User: An arginine in one of the target's loops sits among several binder side chains, both aromatic and acidic. The target is an RNA-binding S4 domain-containing protein from an Oscillospiraceae bacterium, and the binder is a 91-residue minibinder.

Target sequence: MKTNTVTISTEFIRLDAFLKLTGEAPSGGQAKTWIQSGRITVNGEVCFQRGKKLRPGDNVGIGEEKTINVGSE

Starting binder: SRELRRLKIAFAILYAAQDIIDDISDANPDKVKTKEFKRLQERSFDIENEIADLLKEAERDPSKFKRIRELFKELASVQEELFEIIERALQ

Predicted starting complex, target first:
Amino acid sequence: MKTNTVTISTEFIRLDAFLKLTGEAPSGGQAKTWIQSGRITVNGEVCFQRGKKLRPGDNVGIGEEKTINVGSE
Amino acid sequence: SRELRRLKIAFAILYAAQDIIDDISDANPDKVKTKEFKRLQERSFDIENEIADLLKEAERDPSKFKRIRELFKELASVQEELFEIIERALQ
Repeated sequence: MKTNTVTISTEFIRLDAFLKLTGEAPSGGQAKTWIQSGRITVNGEVCFQRGKKLRPGDNVGIGEEKTINVGSE
Repeated sequence: SRELRRLKIAFAILYAAQDIIDDISDANPDKVKTKEFKRLQERSFDIENEIADLLKEAERDPSKFKRIRELFKELASVQEELFEIIERALQ
């Protein structure tokens, strides 16, 4: 399992925006597809809420292979 | 229950409409993503999140159906405003 930390300068970021920010999703459409199909976890739980607010300390899992930690600037 | 199933279907429809709104705004950010648009879009996501949470609760507590229906009406209204902004911006 690979882990990264990607920092945000705001109080929070929406899940779909985060996937685009990190470069993990090649497009907004792909990010939404991943979320809707259940490929995305937030803090270990599958998350279908594309507008889920992520804050520093949260973890985003993509499939079974990658975890990205949300950090603060 | 039959009501819960109907509400989940209605939510999927509104979710898809929001998806279209978001895609159009991402394709035309300079014209569409005004301060007004961004505020309304943030509101629409807040409503989506509340509906999703309430649908989970409604599996065990049908008293939540009334609030869910109220939020559907609000989301639809917000989406109508978002489409109007898009129409004006992209004439």

How do they meet?

Reply: All structures and binding effects here are computed, with none measured in a laboratory. That arginine is target R50, in a loop stretch from F48 to K53. Binder helix 1 faces R50 and the target's helical residues K32 and Q36, while helix 2 lies along the loop. Each candidate is compared with the parent sequence, the best design so far.

User: Binder E48, on helix 2, forms a salt bridge with target R50. Does E48M undermine the parent sequence?

Reply: Yes, predicted binding weakens, and no reliable pose emerges. Methionine is uncharged, so the lost ion pair is a likely cause.

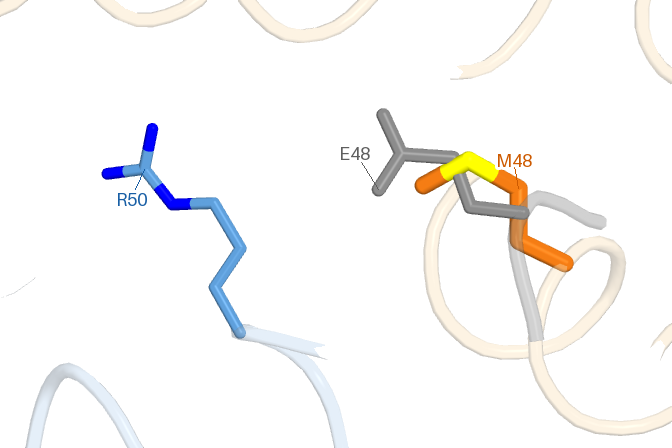
E48M beside target R50, with the old side chain gray, the new one orange and target residues blue. Each close-up shows one of several predicted models, with close polar atoms joined by dashes; the description keeps to bonds found in a majority of the models.

User: Binder Q18 rests on target R50, D22 pairs with K32 but sits near the like-charged D16, and E42 grazes F12. I need something at least as good as the parent sequence. Does Q18A/D22E/E42H clear that bar?

Reply: No, it is predicted to fall short, and its placement is uncertain. Alanine may offer R50 too little surface, but no single mutation can be blamed.

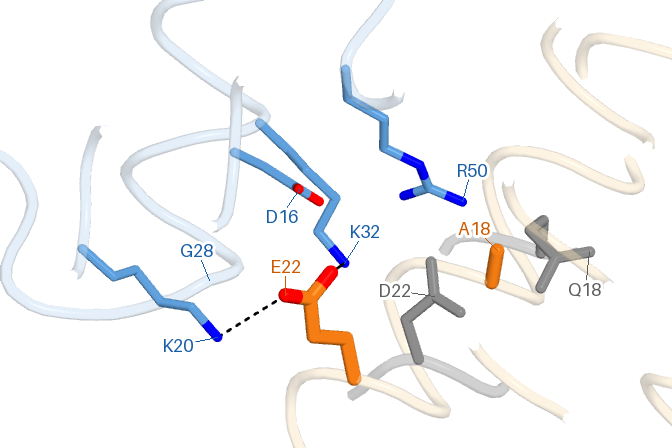
Q18A and D22E with target D16, K32 and R50.

User: Binder D23, on helix 1, also pairs with target K32. Does D23G gain or lose affinity?

Reply: It loses predicted affinity and has no dependable pose. Glycine removes the charge and may loosen the helix.

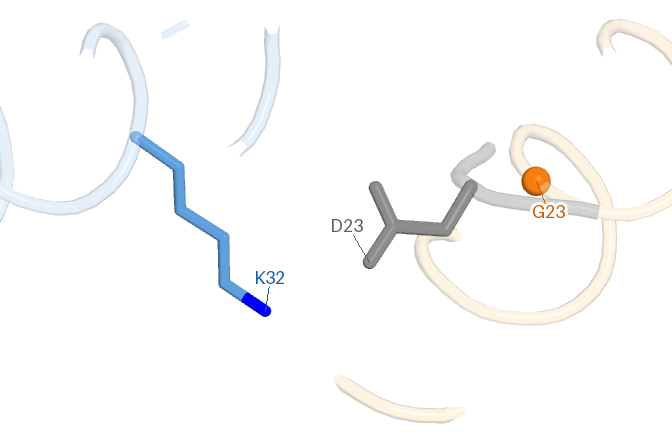
D23G near target K32.

User: Binder Y15 lies against target Q36 and R50, D46 pairs with K53, and N49 hydrogen-bonds with Q49 and G51. Is Y15H/D46E/N49Y better, worse or the same?

Reply: Worse, by prediction, with the binding mode unresolved. Tyrosine may be too bulky where N49 meets the loop backbone, though it isn't tested alone.

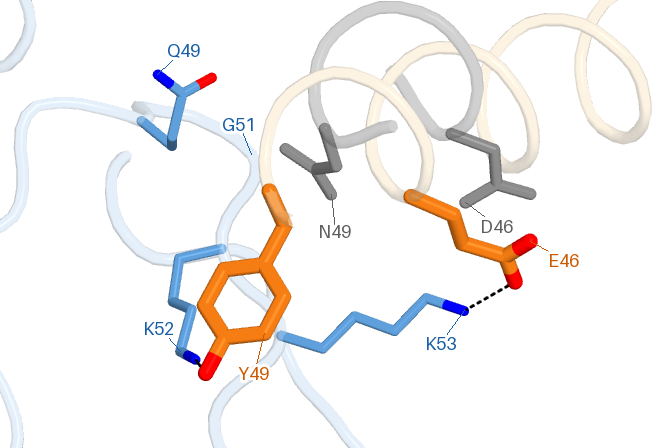
N49Y and D46E with target Q49, G51 and K53.

User: Y15Q/E42L/A52Q changes binder Y15 and E42, along with A52, which touches target Q49. How does binding shift, if at all?

Reply: Predicted binding shifts downward. With no trustworthy pose and both helices altered, the cause stays open.

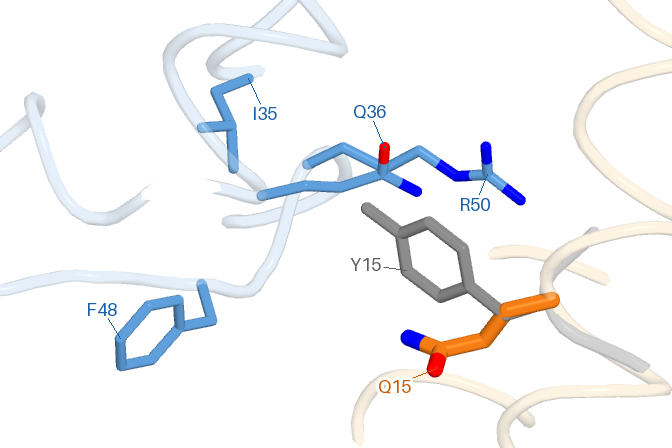
Y15Q overlaid on the parent pose, with target Q36 and R50.

User: Binder E42 only brushes target F12. Claim: E42I binds better than the parent sequence. Agree or disagree?

Reply: Disagree; it is predicted to bind worse, without a settled pose. So faint a contact hardly explains this, although the lost negative charge could matter beside a basic surface.

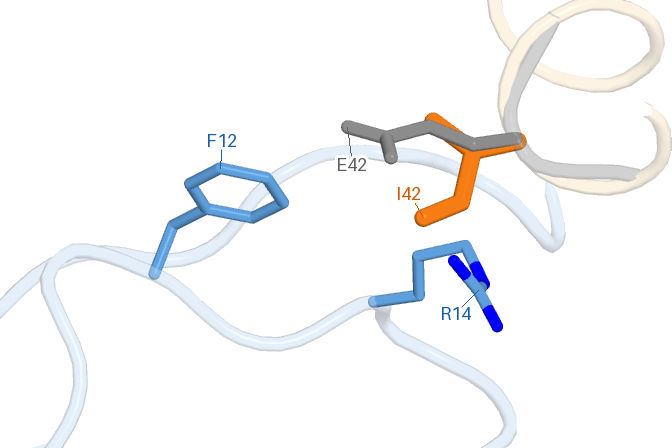
E42I overlaid on the parent pose, with target F12 and R14.

User: Does E48I, at the binder's salt bridge to target R50, undermine the parent sequence?

Reply: Yes, the prediction worsens and the pose is unreliable. Two different hydrophobic replacements now lose here, suggesting that R50 favors an acidic partner.

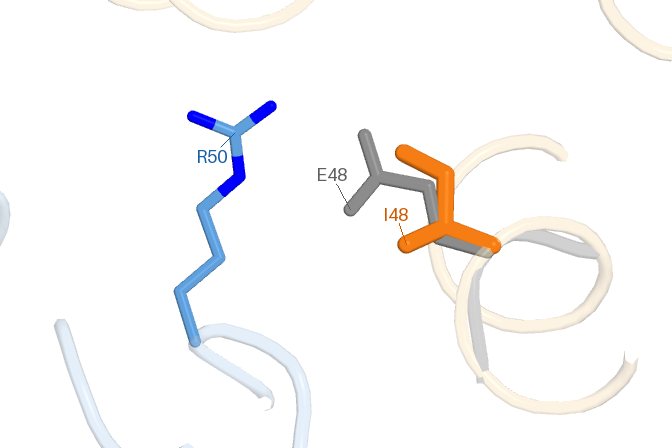
E48I overlaid on the parent pose, with target R50.

User: Binder D46 pairs with target K53. Does D46R at least match the parent sequence?

Reply: No, it falls short in the prediction and cannot be placed with confidence. Arginine would turn an attraction to the lysine into repulsion.

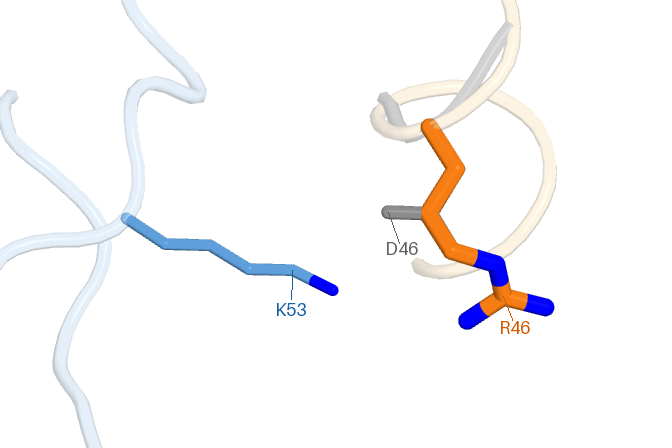
D46R overlaid on the parent pose, with target K53.

User: Binder D19 bridges target K32 and R50, F45 lies against R14, R50 and G51, and E48 pairs with R50. Does D19T/F45L/E48Q gain or lose affinity?

Reply: It loses predicted affinity, with no clear docking arrangement. Two acids and an aromatic ring leave R50's surroundings together, and any of these losses could contribute.

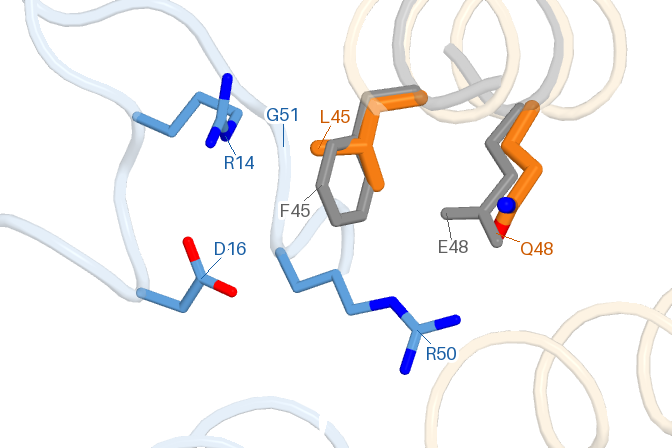
F45L and E48Q overlaid on the parent pose, with target R14, R50 and G51.

User: Binder Y15 contacts target Q36 and R50, D46 pairs with K53, and D53 hydrogen-bonds to Q49. Is Y15F/D46N/D53R better, worse or the same?

Reply: It is predicted to be worse, and the pose is uncertain. Removing two acids and adding an arginine plausibly suits this positive site poorly, though Y15F may also contribute.

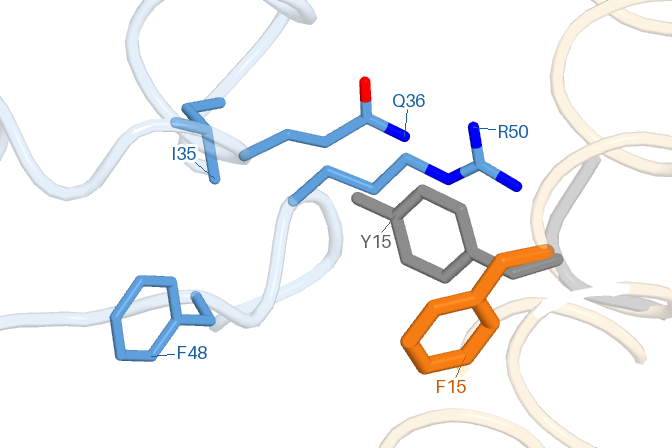
Y15F overlaid on the parent pose, with target Q36 and R50.

User: D46E lengthens the binder acid that pairs with target K53. How does binding shift?

Reply: Downward, according to the prediction, with no firm pose. The charge is preserved, so side-chain reach may matter here too.

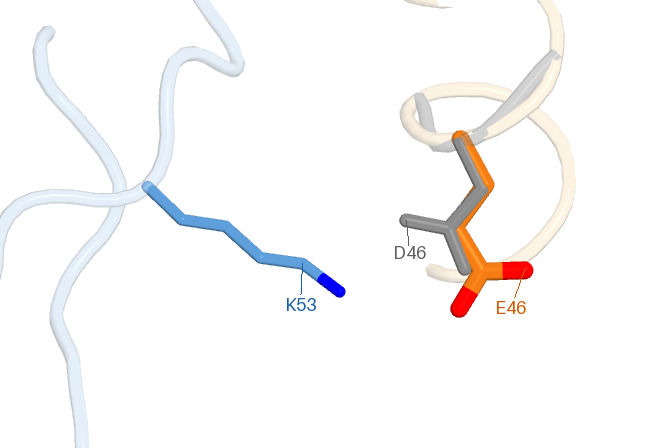
D46E overlaid on the parent pose, with target K53.

User: Binder A52 sits against target Q49. Claim: A52K is a better binder. Agree or disagree?

Reply: Disagree; predicted binding is worse and the placement doubtful. Another positive charge may be unwelcome near R50.

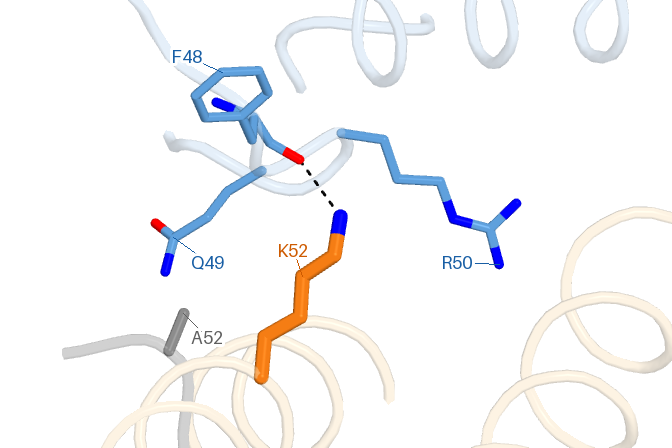
A52K with target F48, Q49 and R50.

User: Y15D/N49Y/A52L changes the binder's contacts with target Q36 and R50, its hydrogen bonds to Q49 and G51, and its alanine against Q49. Does that undermine the parent sequence?

Reply: Yes, it is predicted to, and no convincing pose appears. Both candidates containing N49Y lose, but each carries other mutations.

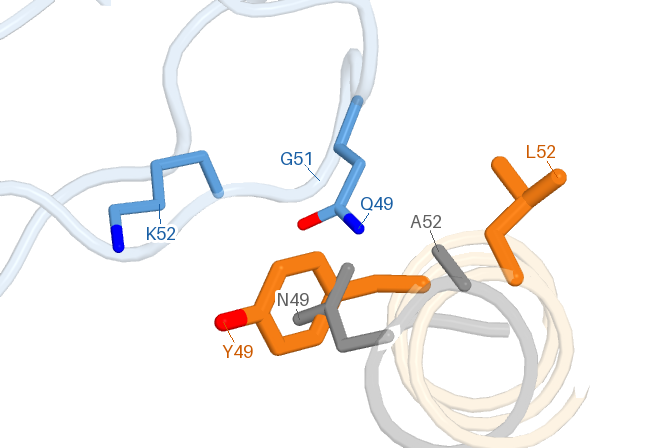
N49Y and A52L with target Q49, G51 and K52.

User: Binder Y15 lies on target Q36 and R50, D22 sits by K32 and D16, and Q41 skims R14. Does Y15Q/D22E/Q41N at least match the parent sequence?

Reply: Yes, it is predicted to surpass it by far, and becomes the parent sequence. Q15 hydrogen-bonds to target Q36 while keeping the packing and backbone hydrogen bond with R50. E22 pairs with R14, apparently escaping the repulsion from D16, and N41 still only skims R14.

Elsewhere, binder E42, D53 and K56 settle against target K53, Q49 and F48 respectively, while D19 stops packing against K32. Better polar pairing probably helps, but the credit belongs to the combination, since Y15Q and D22E each appear in an earlier losing candidate.

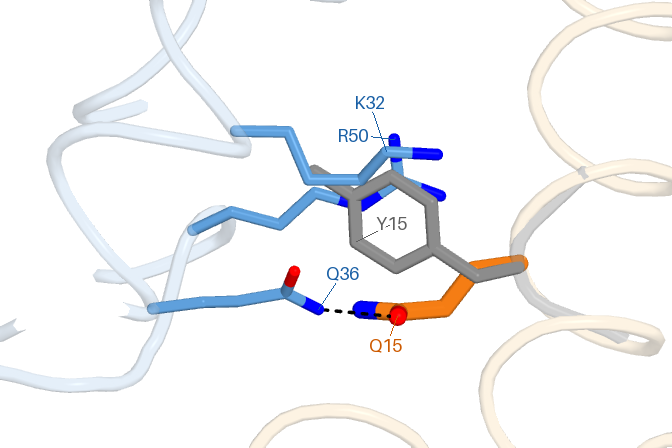
Y15Q with the two binders overlaid, beside target K32, Q36 and R50.

User: Binder D19 forms salt bridges with target K32 and R50. Does D19N gain or lose affinity?

Reply: It loses a great deal of predicted affinity, and the pose becomes unreliable. Asparagine is nearly the same size but neutral, which points to the charge as the important feature.

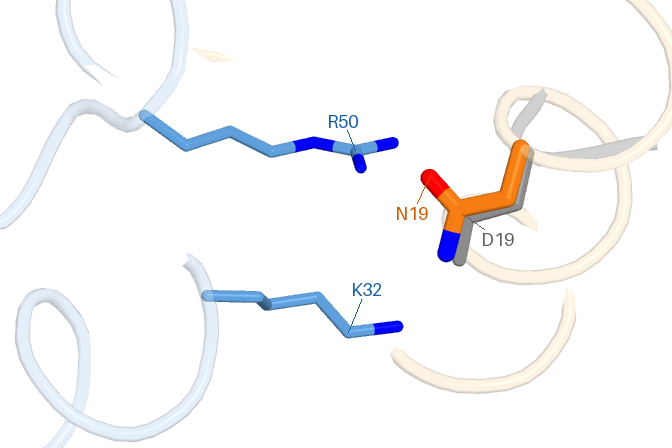
D19N overlaid on the parent pose, with target K32 and R50.

User: Binder E42 now lies against target K53 and forms a salt bridge with it. Is E42L better, worse or the same?

Reply: Far worse, by prediction. L42 rests on target F12 instead. Binder D19 regains its packing against K32, but D53 and K56 lose theirs against Q49 and F48. Leucine may draw helix 2 into a poorer position.

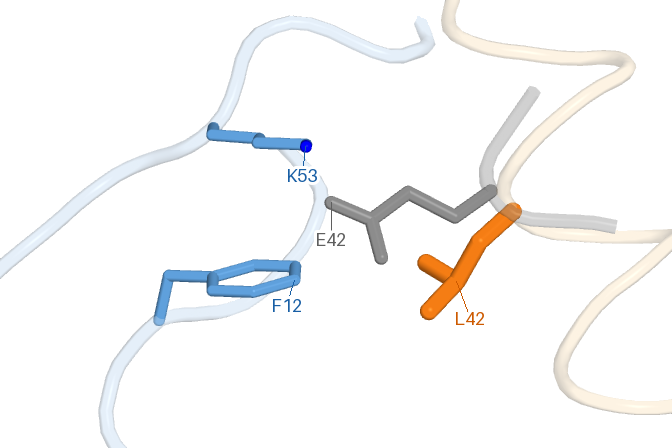
E42L with target F12 and K53.

User: How does binding shift with E42G, at that same partner of target K53?

Reply: Predicted binding stays about level, so the parent sequence stays. G42 makes no lasting contact, while binder A52 gains one with target F48. The salt bridge therefore seems dispensable, and the leucine and isoleucine losses more likely reflect their hydrophobic bulk.

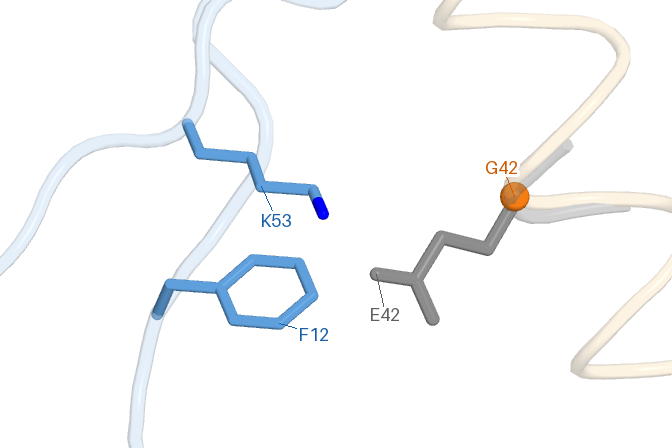
E42G with target F12 and K53.

User: Binder D26, on helix 1, initially pairs with target K20 but has no persistent contact in the parent sequence. Claim: D26E binds better. Agree or disagree?

Reply: Agree, it is predicted to bind better and becomes the parent sequence. E26 has no persistent contact either, so contacts don't explain the gain. Glutamate's greater preference for helices is one possibility.

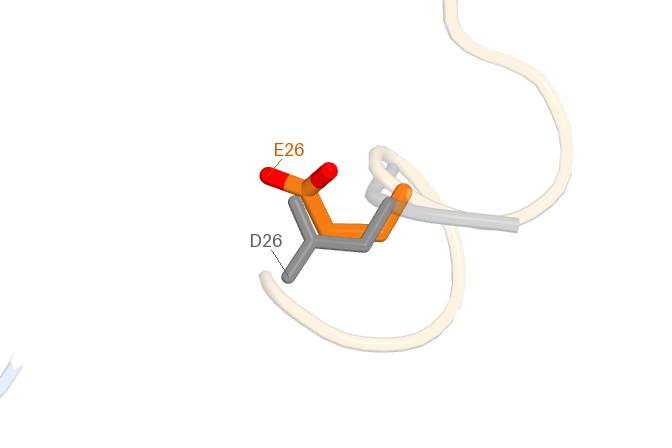
D26E, with no target residue close enough to draw.

User: Binder A52 now makes only glancing contact with target F48 and Q49. Does A52I undermine the parent sequence?

Reply: No, it builds on it in the prediction and is carried forward. I52 nestles against both residues, probably covering surface that alanine cannot reach. Binder F45 gains packing against target G51, D46 a salt bridge with K53, and N49 a backbone hydrogen bond with Q49, while D53 stops packing against Q49.

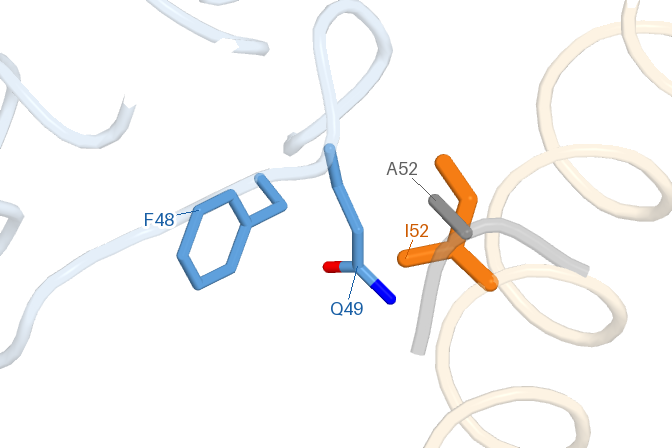
A52I with target F48 and Q49.

User: Which design is best overall, and what does this target want?

Reply: The best carries Y15Q/D22E/D26E/Q41N/A52I. It has a confidently modelled interface and is predicted to bind far better than the start.

Final binder: SRELRRLKIAFAILQAAQDIIEDISEANPDKVKTKEFKRLNERSFDIENEIIDLLKEAERDPSKFKRIRELFKELASVQEELFEIIERALQ

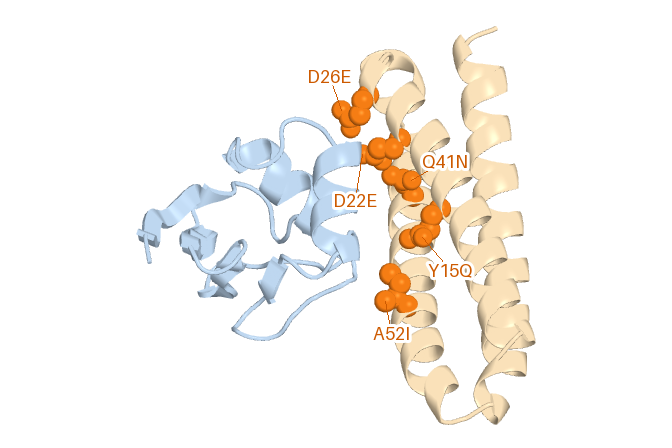
The final complex, with the target pale blue, the binder pale orange and changed side chains as orange spheres.

The predictions favor acids placed against the target's basic residues. The clearest case is binder D19 between target K32 and R50, supported by E48 at R50 and the short D46 at K53. Binder E22 at R14 and Q15 at Q36 are favored as part of a combination, and E26 helps without a steady contact.

Along the loop, the favored design has the aromatic F45 against target R14, R50 and G51, the small polar N49 bonding to Q49 and G51, and the hydrophobic I52 against F48 and Q49. The roles of F45 and N49 are less certain, because neither is mutated alone.

The predictions argue against neutralizing binder D19, lengthening D46, placing glycine at 23, adding positive charge at 46 or 52, and putting bulky hydrophobic side chains at 42 or 48.